Substitutions in an antibody Fv modelled against a Pseudomonas C1 family peptidase

The target was a C1 family peptidase from Pseudomonas, or possibly one domain of it: MGLPEDHHFPYQQSEPGLPLPVLPTGVPLHGPDLALAALDLNKIKQWLGLGRPVGVLVSTTQSFMRPIDGVVAFETNVFPGRHAVVIVGYGHDQSGTEHYLICNSWGVAWGVNGHAWVPNSYLTAHASCIYGADK

The starting Fv, numbered sequentially along each chain, was: VH: EVKLVESGGGLVQPGGSLSLSCAASGFTFRGYDMTWVRQPPGKALEWLALIESLILGETTEYSASVKGRFTISRDNSQSILYLQMNALRAEDSATYYCTRADDGFRKMDYWGQGTTLTVSS VL: DIQMTQSPASLSVSVGETVTITCRATKNVEMFVAWYQQKQGRSPQLLVYAADNLADGVPSRFSGSGSGTQFSLRINSLQSEDFGNYYCQHGYTPPLTFGGGTKLEIK

Predicted starting complex, target first:
Amino acid sequence: MGLPEDHHFPYQQSEPGLPLPVLPTGVPLHGPDLALAALDLNKIKQWLGLGRPVGVLVSTTQSFMRPIDGVVAFETNVFPGRHAVVIVGYGHDQSGTEHYLICNSWGVAWGVNGHAWVPNSYLTAHASCIYGADK
Amino acid sequence: EVKLVESGGGLVQPGGSLSLSCAASGFTFRGYDMTWVRQPPGKALEWLALIESLILGETTEYSASVKGRFTISRDNSQSILYLQMNALRAEDSATYYCTRADDGFRKMDYWGQGTTLTVSS
Amino acid sequence: DIQMTQSPASLSVSVGETVTITCRATKNVEMFVAWYQQKQGRSPQLLVYAADNLADGVPSRFSGSGSGTQFSLRINSLQSEDFGNYYCQHGYTPPLTFGGGTKLEIK
């Protein structure tokens, strides 16, 4: 499985072994209005196009816990609970399948330097909502 | 550098109340689950309570040993975790630890130094 | 509630030996088990999470294994700094219960 192209975020161009771009930290994902929204892949891409990372609540799977070659394979069975990650880019693999690059909070040993690609099928099946900072 | 600093321990009579606090720094506090764990002198660790991150709704969970007597809460603007303890008993005497947990594995990767509560008549 | 039964309660061993500590859950907790080391007078420190992942900075002589209901922590070639107490903990669903601990003493 090839990694998605990142024509919408330069992370993909810094392939393994190179420093990752500095990602936003401390983004106020919850203001007074609690800006949670239903999953919307087009909104995710719109926010990324504005240079804004997108928070997402996902259920995790066995493949999420141990990504192979920086990719989370789709699986149907989920573990209990929800987990928050940050989407920082997206792209398409050679077959045209859309993937999203996530930054996880489980340290640099998870995935490739703390990041992994998730296919759009993972988000449509296992994501419950998205969130981001309003002005 | 992640730091967790507990305070508020002391000597209390049975039936009394005490509030513990934990000052957190070095990480985005609102993005993490937080827990309290205690350890009576010479005994095993006992998980007491959890409060989820802001995005997960700050829901709370308690061990059966403290449910109804203890209340976990958080102030995300000040990065402080609290434990309100009521109806204290001698068996509540312990060192109390503040911990940071993740919402995936629920491992406790950072611990404070602890604050000691003694309940004696 | 899910209980964690840890064994043995104590071990007396020499530097250079290999030790295995076990932990059994009363229900399937998948891979969601962590191990902690606590030295005398100090706070616990995370050693292993997700059954077999070493936390940052933990020496490679430590390893975890298991899934479901049976888990182990193995310490190869014990060093003098490894003596102390060890605890398992499940993170599957609250309550996030600990095992009873294992005291590792120098022989």

All structures and binding effects described here were computed, and none was measured.

1. The first variant combined heavy D102L/G104R with light D52E/Y92R. Heavy D102 had hydrogen-bonded to target W106, and heavy G104 had grazed target H83 and W106. Light D52 had formed a salt bridge with target R66, and light Y92 had rested on target P80. Computed binding fell sharply. The salt bridge survived, and heavy R104 hydrogen-bonded to target T60 and the P80 backbone, but heavy L102 could not keep the bond to W106. That loss, or the bulk of arginine in place of glycine, may have outweighed the new bonds.

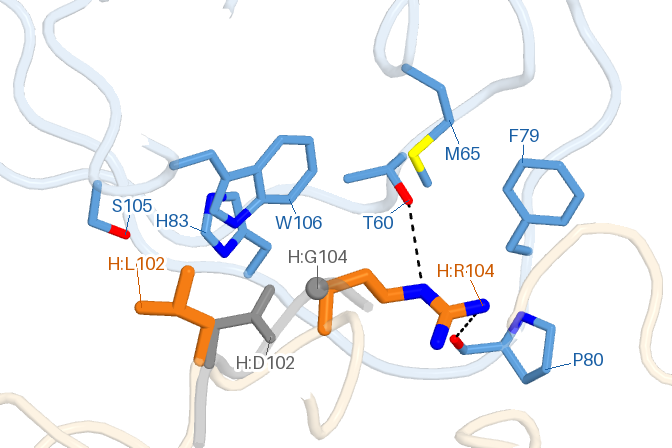
Heavy D102L/G104R near target T60, P80, H83 and W106, with old side chains gray, new ones orange and target residues blue. The close-ups each come from a single predicted structure, whose polar contacts are dashed; a bond that most other predictions lack is treated as absent in the text.

2. Light E30Y/N53L replaced a glutamate lying against target F79 and an asparagine with no lasting contact. Computed binding went up, and this variant became the current lead. Light Y30 stayed against F79, while light L53 made no regular contact. An aromatic ring plausibly suited the phenylalanine better than a carboxylate, although neither substitution was tested alone.

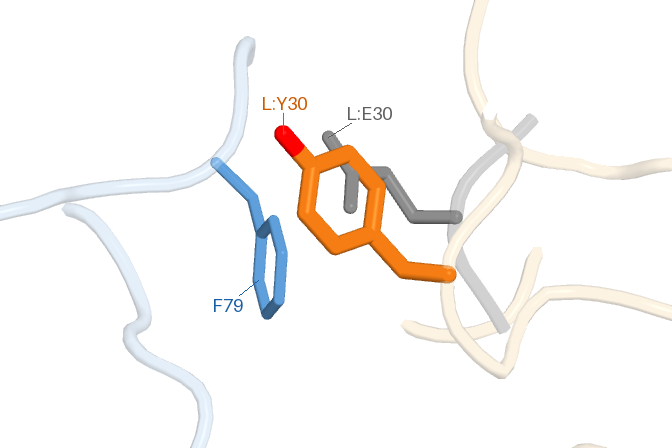
Light E30Y beside target F79.

3. In heavy R106G/K107R, the original arginine had only brushed target P80, and the lysine had lacked a consistent partner. Computed binding went down. The Fv moved on the target, and heavy R107 reached target W106 and the S105 backbone, while heavy D103 lost a hydrogen bond to W106. Glycine may have loosened CDR-H3.

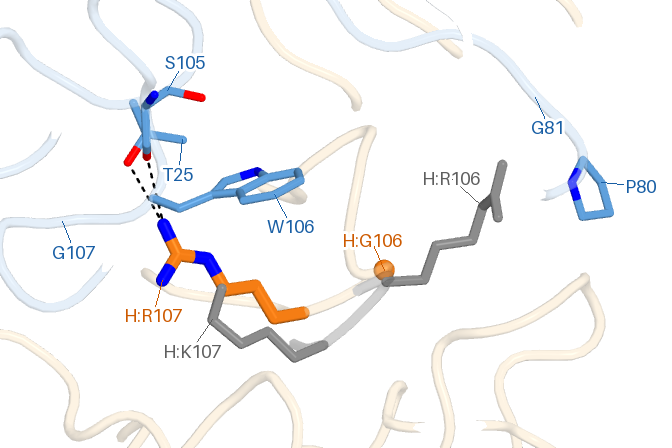
Heavy R106G/K107R with target P80, S105 and W106.

4. Light M31I altered a CDR-L1 methionine that touched target Q62, M65 and F79. The substitution lowered computed binding. Isoleucine met target M65 and R66 but missed Q62 and F79, suggesting that a short, branched side chain could not span this patch as flexible methionine did.

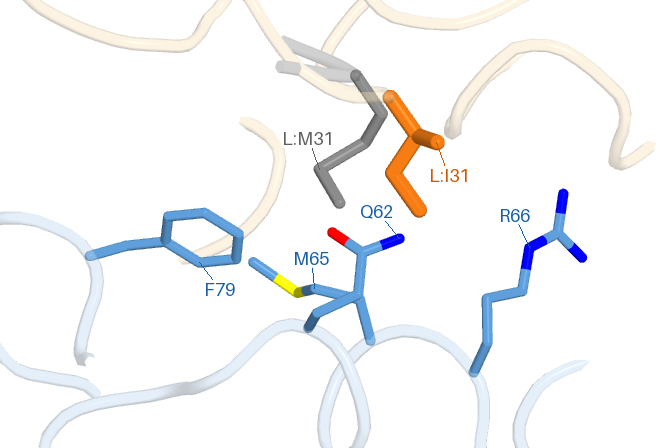
Light M31I among target Q62, M65, R66 and F79.

5. Heavy T28I/R106Y was paired with light F32Y/D52W. Heavy T28 had made no stable contact and heavy R106 had skimmed target P80, whereas light F32 had lain against target M65 and F79 and light D52 had paired with target R66. Computed binding dropped steeply. The complex could not be modelled reliably, so no contacts explained the result, though crowding by the larger aromatic groups was possible.

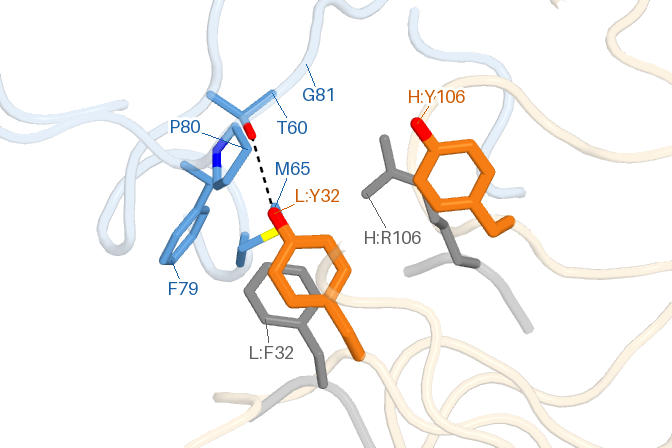
Light F32Y and heavy R106Y near target M65, F79 and P80.

6. Heavy G31L/D33S/F105I was joined by light M31I. Heavy G31 and D33 had no persistent partners, heavy F105 had sat against target M65 and W106, and light M31 had spanned target Q62, M65 and F79. Computed binding rose, making this the current lead. The Fv resettled, with heavy I105 keeping both partners and light I31 only M65. Heavy L31 reached target L29, heavy R30 met target L34, and heavy D102 gained a hydrogen bond to target S105. Since light M31I alone had been unfavorable, the gain probably came from the heavy substitutions, perhaps through a better hydrophobic fit.

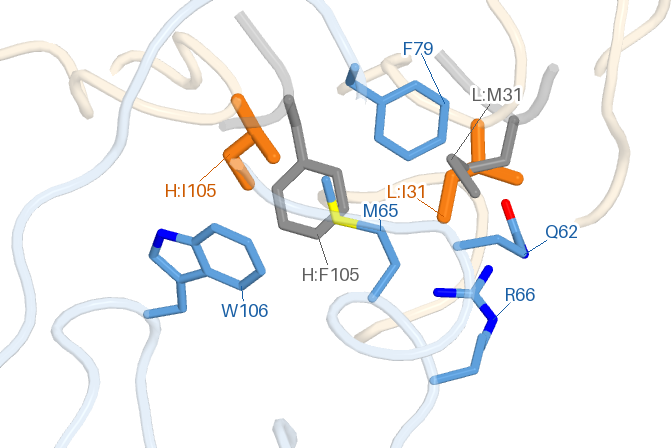
Light M31I and heavy F105I with target M65, F79 and W106.

7. The next variant carried heavy L54Y/D103Y/G104N and light D56S. Heavy D103 had hydrogen-bonded to target H83 and the A84 backbone, heavy L54 had grazed target L34, and heavy G104 had grazed target R82 and H83. Light D56 had touched target G107 and bonded to the V108 backbone. A large fall in computed binding followed, and no dependable binding orientation emerged. As in variant 1, heavy G104 had been enlarged, hinting at limited room there, but the cause remained unresolved.

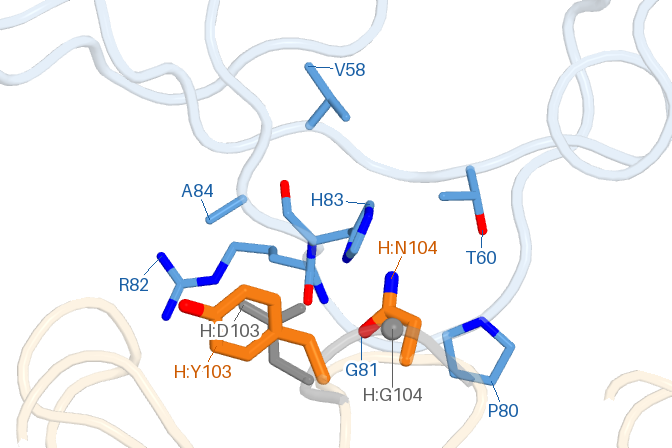
Heavy D103Y/G104N near target R82, H83 and A84.

8. Heavy I105Y accompanied light Y30E/I31M/T93E. Heavy I105 had contacted target M65 and W106, and light Y30, I31 and T93 had touched target F79, M65 and, faintly, P80, respectively. Computed binding declined. These contacts persisted and light M31 regained F79, but the Fv shifted and heavy D102 lost its hydrogen bonds to target S105 and W106. The bulky heavy Y105 may have displaced the loop, and the ring at light 30 was also gone.

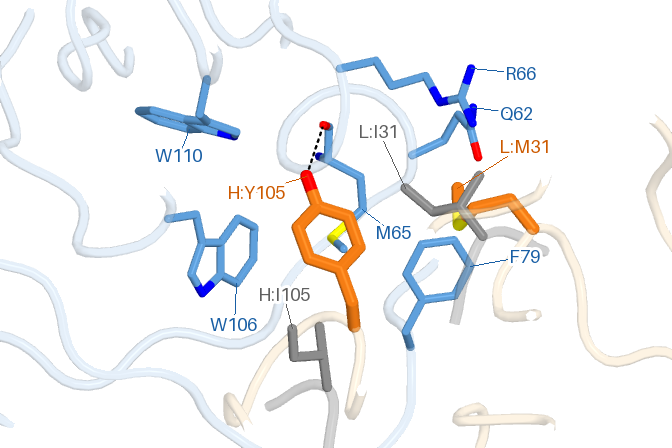
Light I31M and heavy I105Y beside target M65, F79 and W106.

9. Heavy I55Y was combined with light Y49F/A51V/T93K. Heavy I55 had nestled against target L34, L57 and Y131, and light Y49, a framework residue, had lain on target W106 and hydrogen-bonded to its backbone. Light A51 and T93 had brushed target R66 and P80, respectively. Computed binding went down. Heavy Y55 made only glancing contacts, and light F49, lacking the hydroxyl, kept its packing but not the hydrogen bond. Either loss could have contributed.

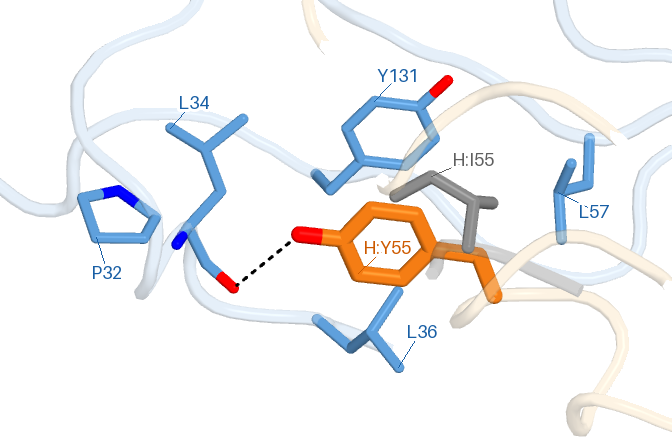
Heavy I55Y with target P32, L34, L57 and Y131.

10. Heavy R30N shortened a CDR-H1 side chain that leaned on target L34. Computed binding was essentially unchanged, and the current lead was kept. The asparagine merely skimmed target G31, and heavy D103 lost hold of target H83 and A84, while heavy D102 bonded to H83 and heavy L31 met target Y131. The lost contacts appeared to be dispensable or replaceable.

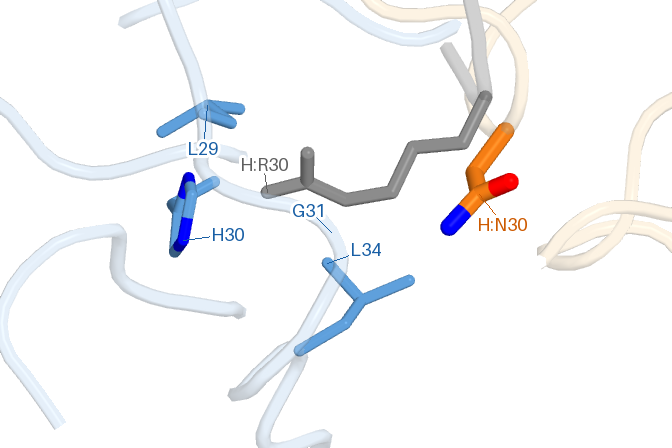
Heavy R30N near target G31 and L34.

11. Light D52A removed the CDR-L2 carboxylate that paired with target R66. Computed binding held roughly level, so the substitution was not carried forward. Alanine hardly reached R66, and heavy D103 again let go of target H83 and A84. The salt bridge seemed to add little, perhaps because water competed for both charges.

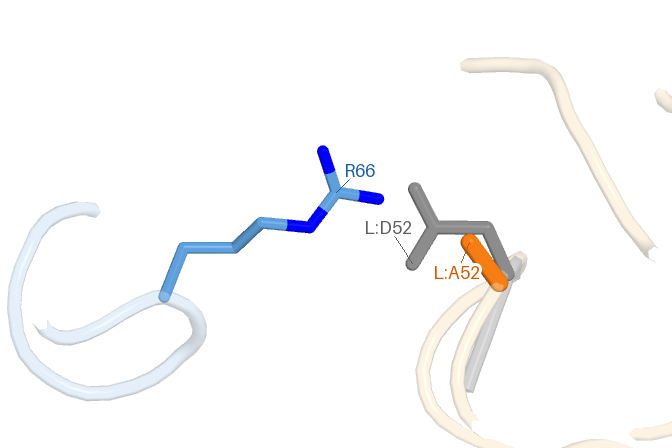
Light D52A opposite target R66.

12. Heavy L56Y and light F32R replaced a leucine against target L57 and R82 and a phenylalanine against target M65 and F79. Computed binding went down markedly. Heavy Y56 added hydrogen bonds to the backbone of target R82 and H83, and light R32 bonded to target T60 but lost M65. Placing a charge on this hydrophobic patch may have cost more than the bonds returned.

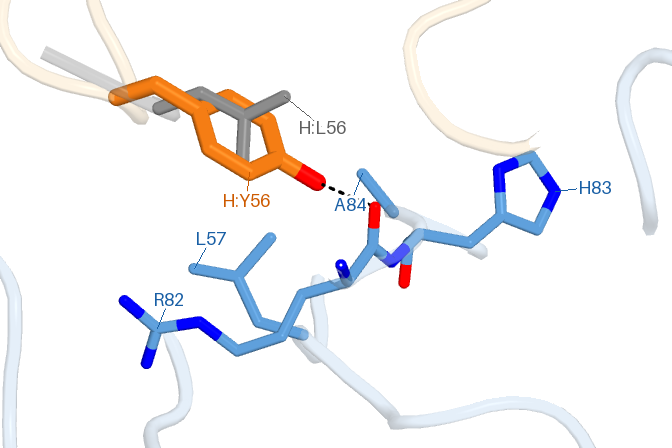
Heavy L56Y with target L57, R82 and H83.

13. Heavy R30H/I55R changed the arginine touching target L34 and the isoleucine touching target L34, L57 and Y131. The pair reduced computed binding. Heavy H30 only grazed target G31, and heavy R55 retained Y131 alone. Because heavy 30 had already tolerated asparagine, the likelier cause was withdrawing a hydrophobic side chain from the target's leucines.

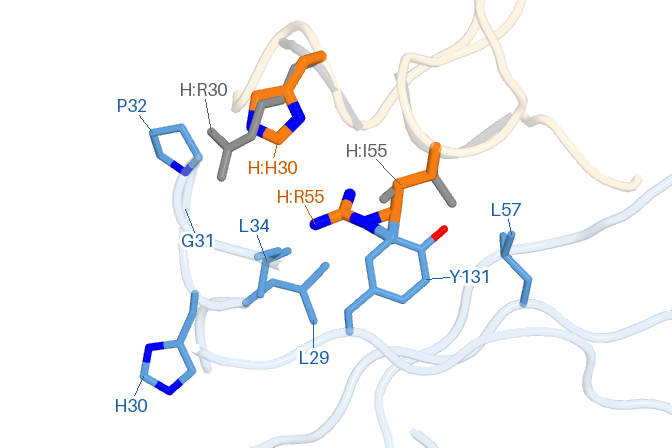
Heavy R30H/I55R near target G31, L34, L57 and Y131.

14. Light I31M restored the starting residue where isoleucine had touched only target M65. Computed binding went up, and the variant became the current lead. Methionine extended across target M65, R66 and F79. This mirrored variant 4 and suggested that its reach was useful in both backgrounds, a benefit probably masked by the other substitutions in variant 8.

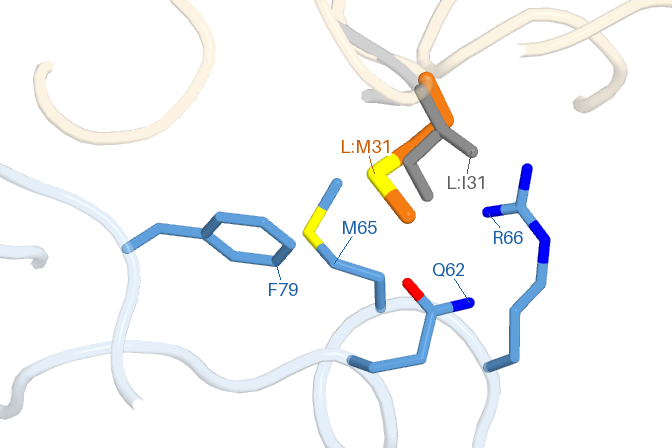
Light I31M among target M65, R66 and F79.

15. Heavy L31G/S33H/I105Y was tested with light T93E. Heavy L31 had lightly touched target L29 and Y131, heavy S33 had no regular partner, heavy I105 had met target M65 and W106, and light T93 had met target P80. Computed binding decreased. Heavy Y105 and light E93 kept their partners, but the Fv was repositioned and heavy D102 lost target S105 and W106. The resemblance to variant 8 pointed tentatively to the tyrosine, although both variants also carried light T93E.

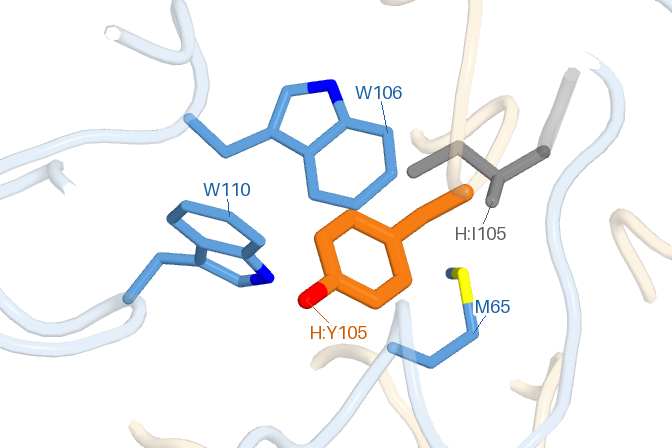
Heavy I105Y with target M65, W106 and W110.

16. Heavy I105Y and light Y30D replaced the isoleucine against target M65 and W106 and the tyrosine against target F79. Computed binding fell substantially. Heavy Y105 added a hydrogen bond to the M65 backbone and light D30 still touched F79, but the Fv moved. Heavy I55 left target L34 and L57, and heavy D102 lost target S105. Every variant with heavy Y105 had shifted, suggesting a poor fit, and the acid beside F79 may have added to the cost.

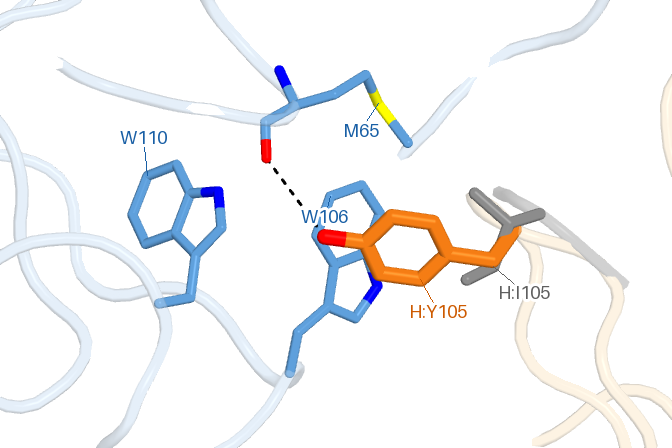
Heavy I105Y with target M65, W106 and W110, the old binder being superimposed on the new pose.

Variant 14 was the best design overall, with a confidently modelled interface and computed binding far above that of the start. It carried heavy G31L/D33S/F105I and light E30Y/N53L, and its sequence was: VH: EVKLVESGGGLVQPGGSLSLSCAASGFTFRLYSMTWVRQPPGKALEWLALIESLILGETTEYSASVKGRFTISRDNSQSILYLQMNALRAEDSATYYCTRADDGIRKMDYWGQGTTLTVSS VL: DIQMTQSPASLSVSVGETVTITCRATKNVYMFVAWYQQKQGRSPQLLVYAADLLADGVPSRFSGSGSGTQFSLRINSLQSEDFGNYYCQHGYTPPLTFGGGTKLEIK

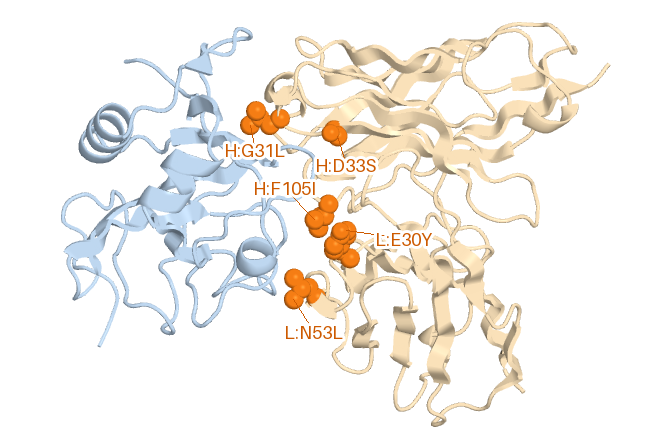
The final complex, with the target pale blue, the binder pale orange and side chains differing from the start as orange spheres.

The predictions favored hydrophobic cover for target M65 and F79, with methionine at light 31 as the best-supported choice, flanked by aromatic light Y30 and F32. Beside target W106, they favored isoleucine at heavy 105, together with hydrogen bonds from heavy D102 to target S105 and W106 and from light Y49 to the W106 backbone. Aliphatic heavy I55 and L56 covered the target surface formed by L34, L57, R82 and Y131. Light Y92 and T93 met target P80, light L53 had come to rest on target A109 and W110, and light D56 bonded to the target V108 backbone. Heavy R30 and the light D52 salt bridge mattered little to computed binding.

The predictions disfavored isoleucine at light 31 and, on the weaker evidence of combined substitutions, tyrosine at heavy 105, enlargement of heavy G104, tyrosine or arginine at heavy 55 and light 32, and acids at light 30. Extra hydrogen bonds did not raise computed binding in variants that gave up hydrophobic contact.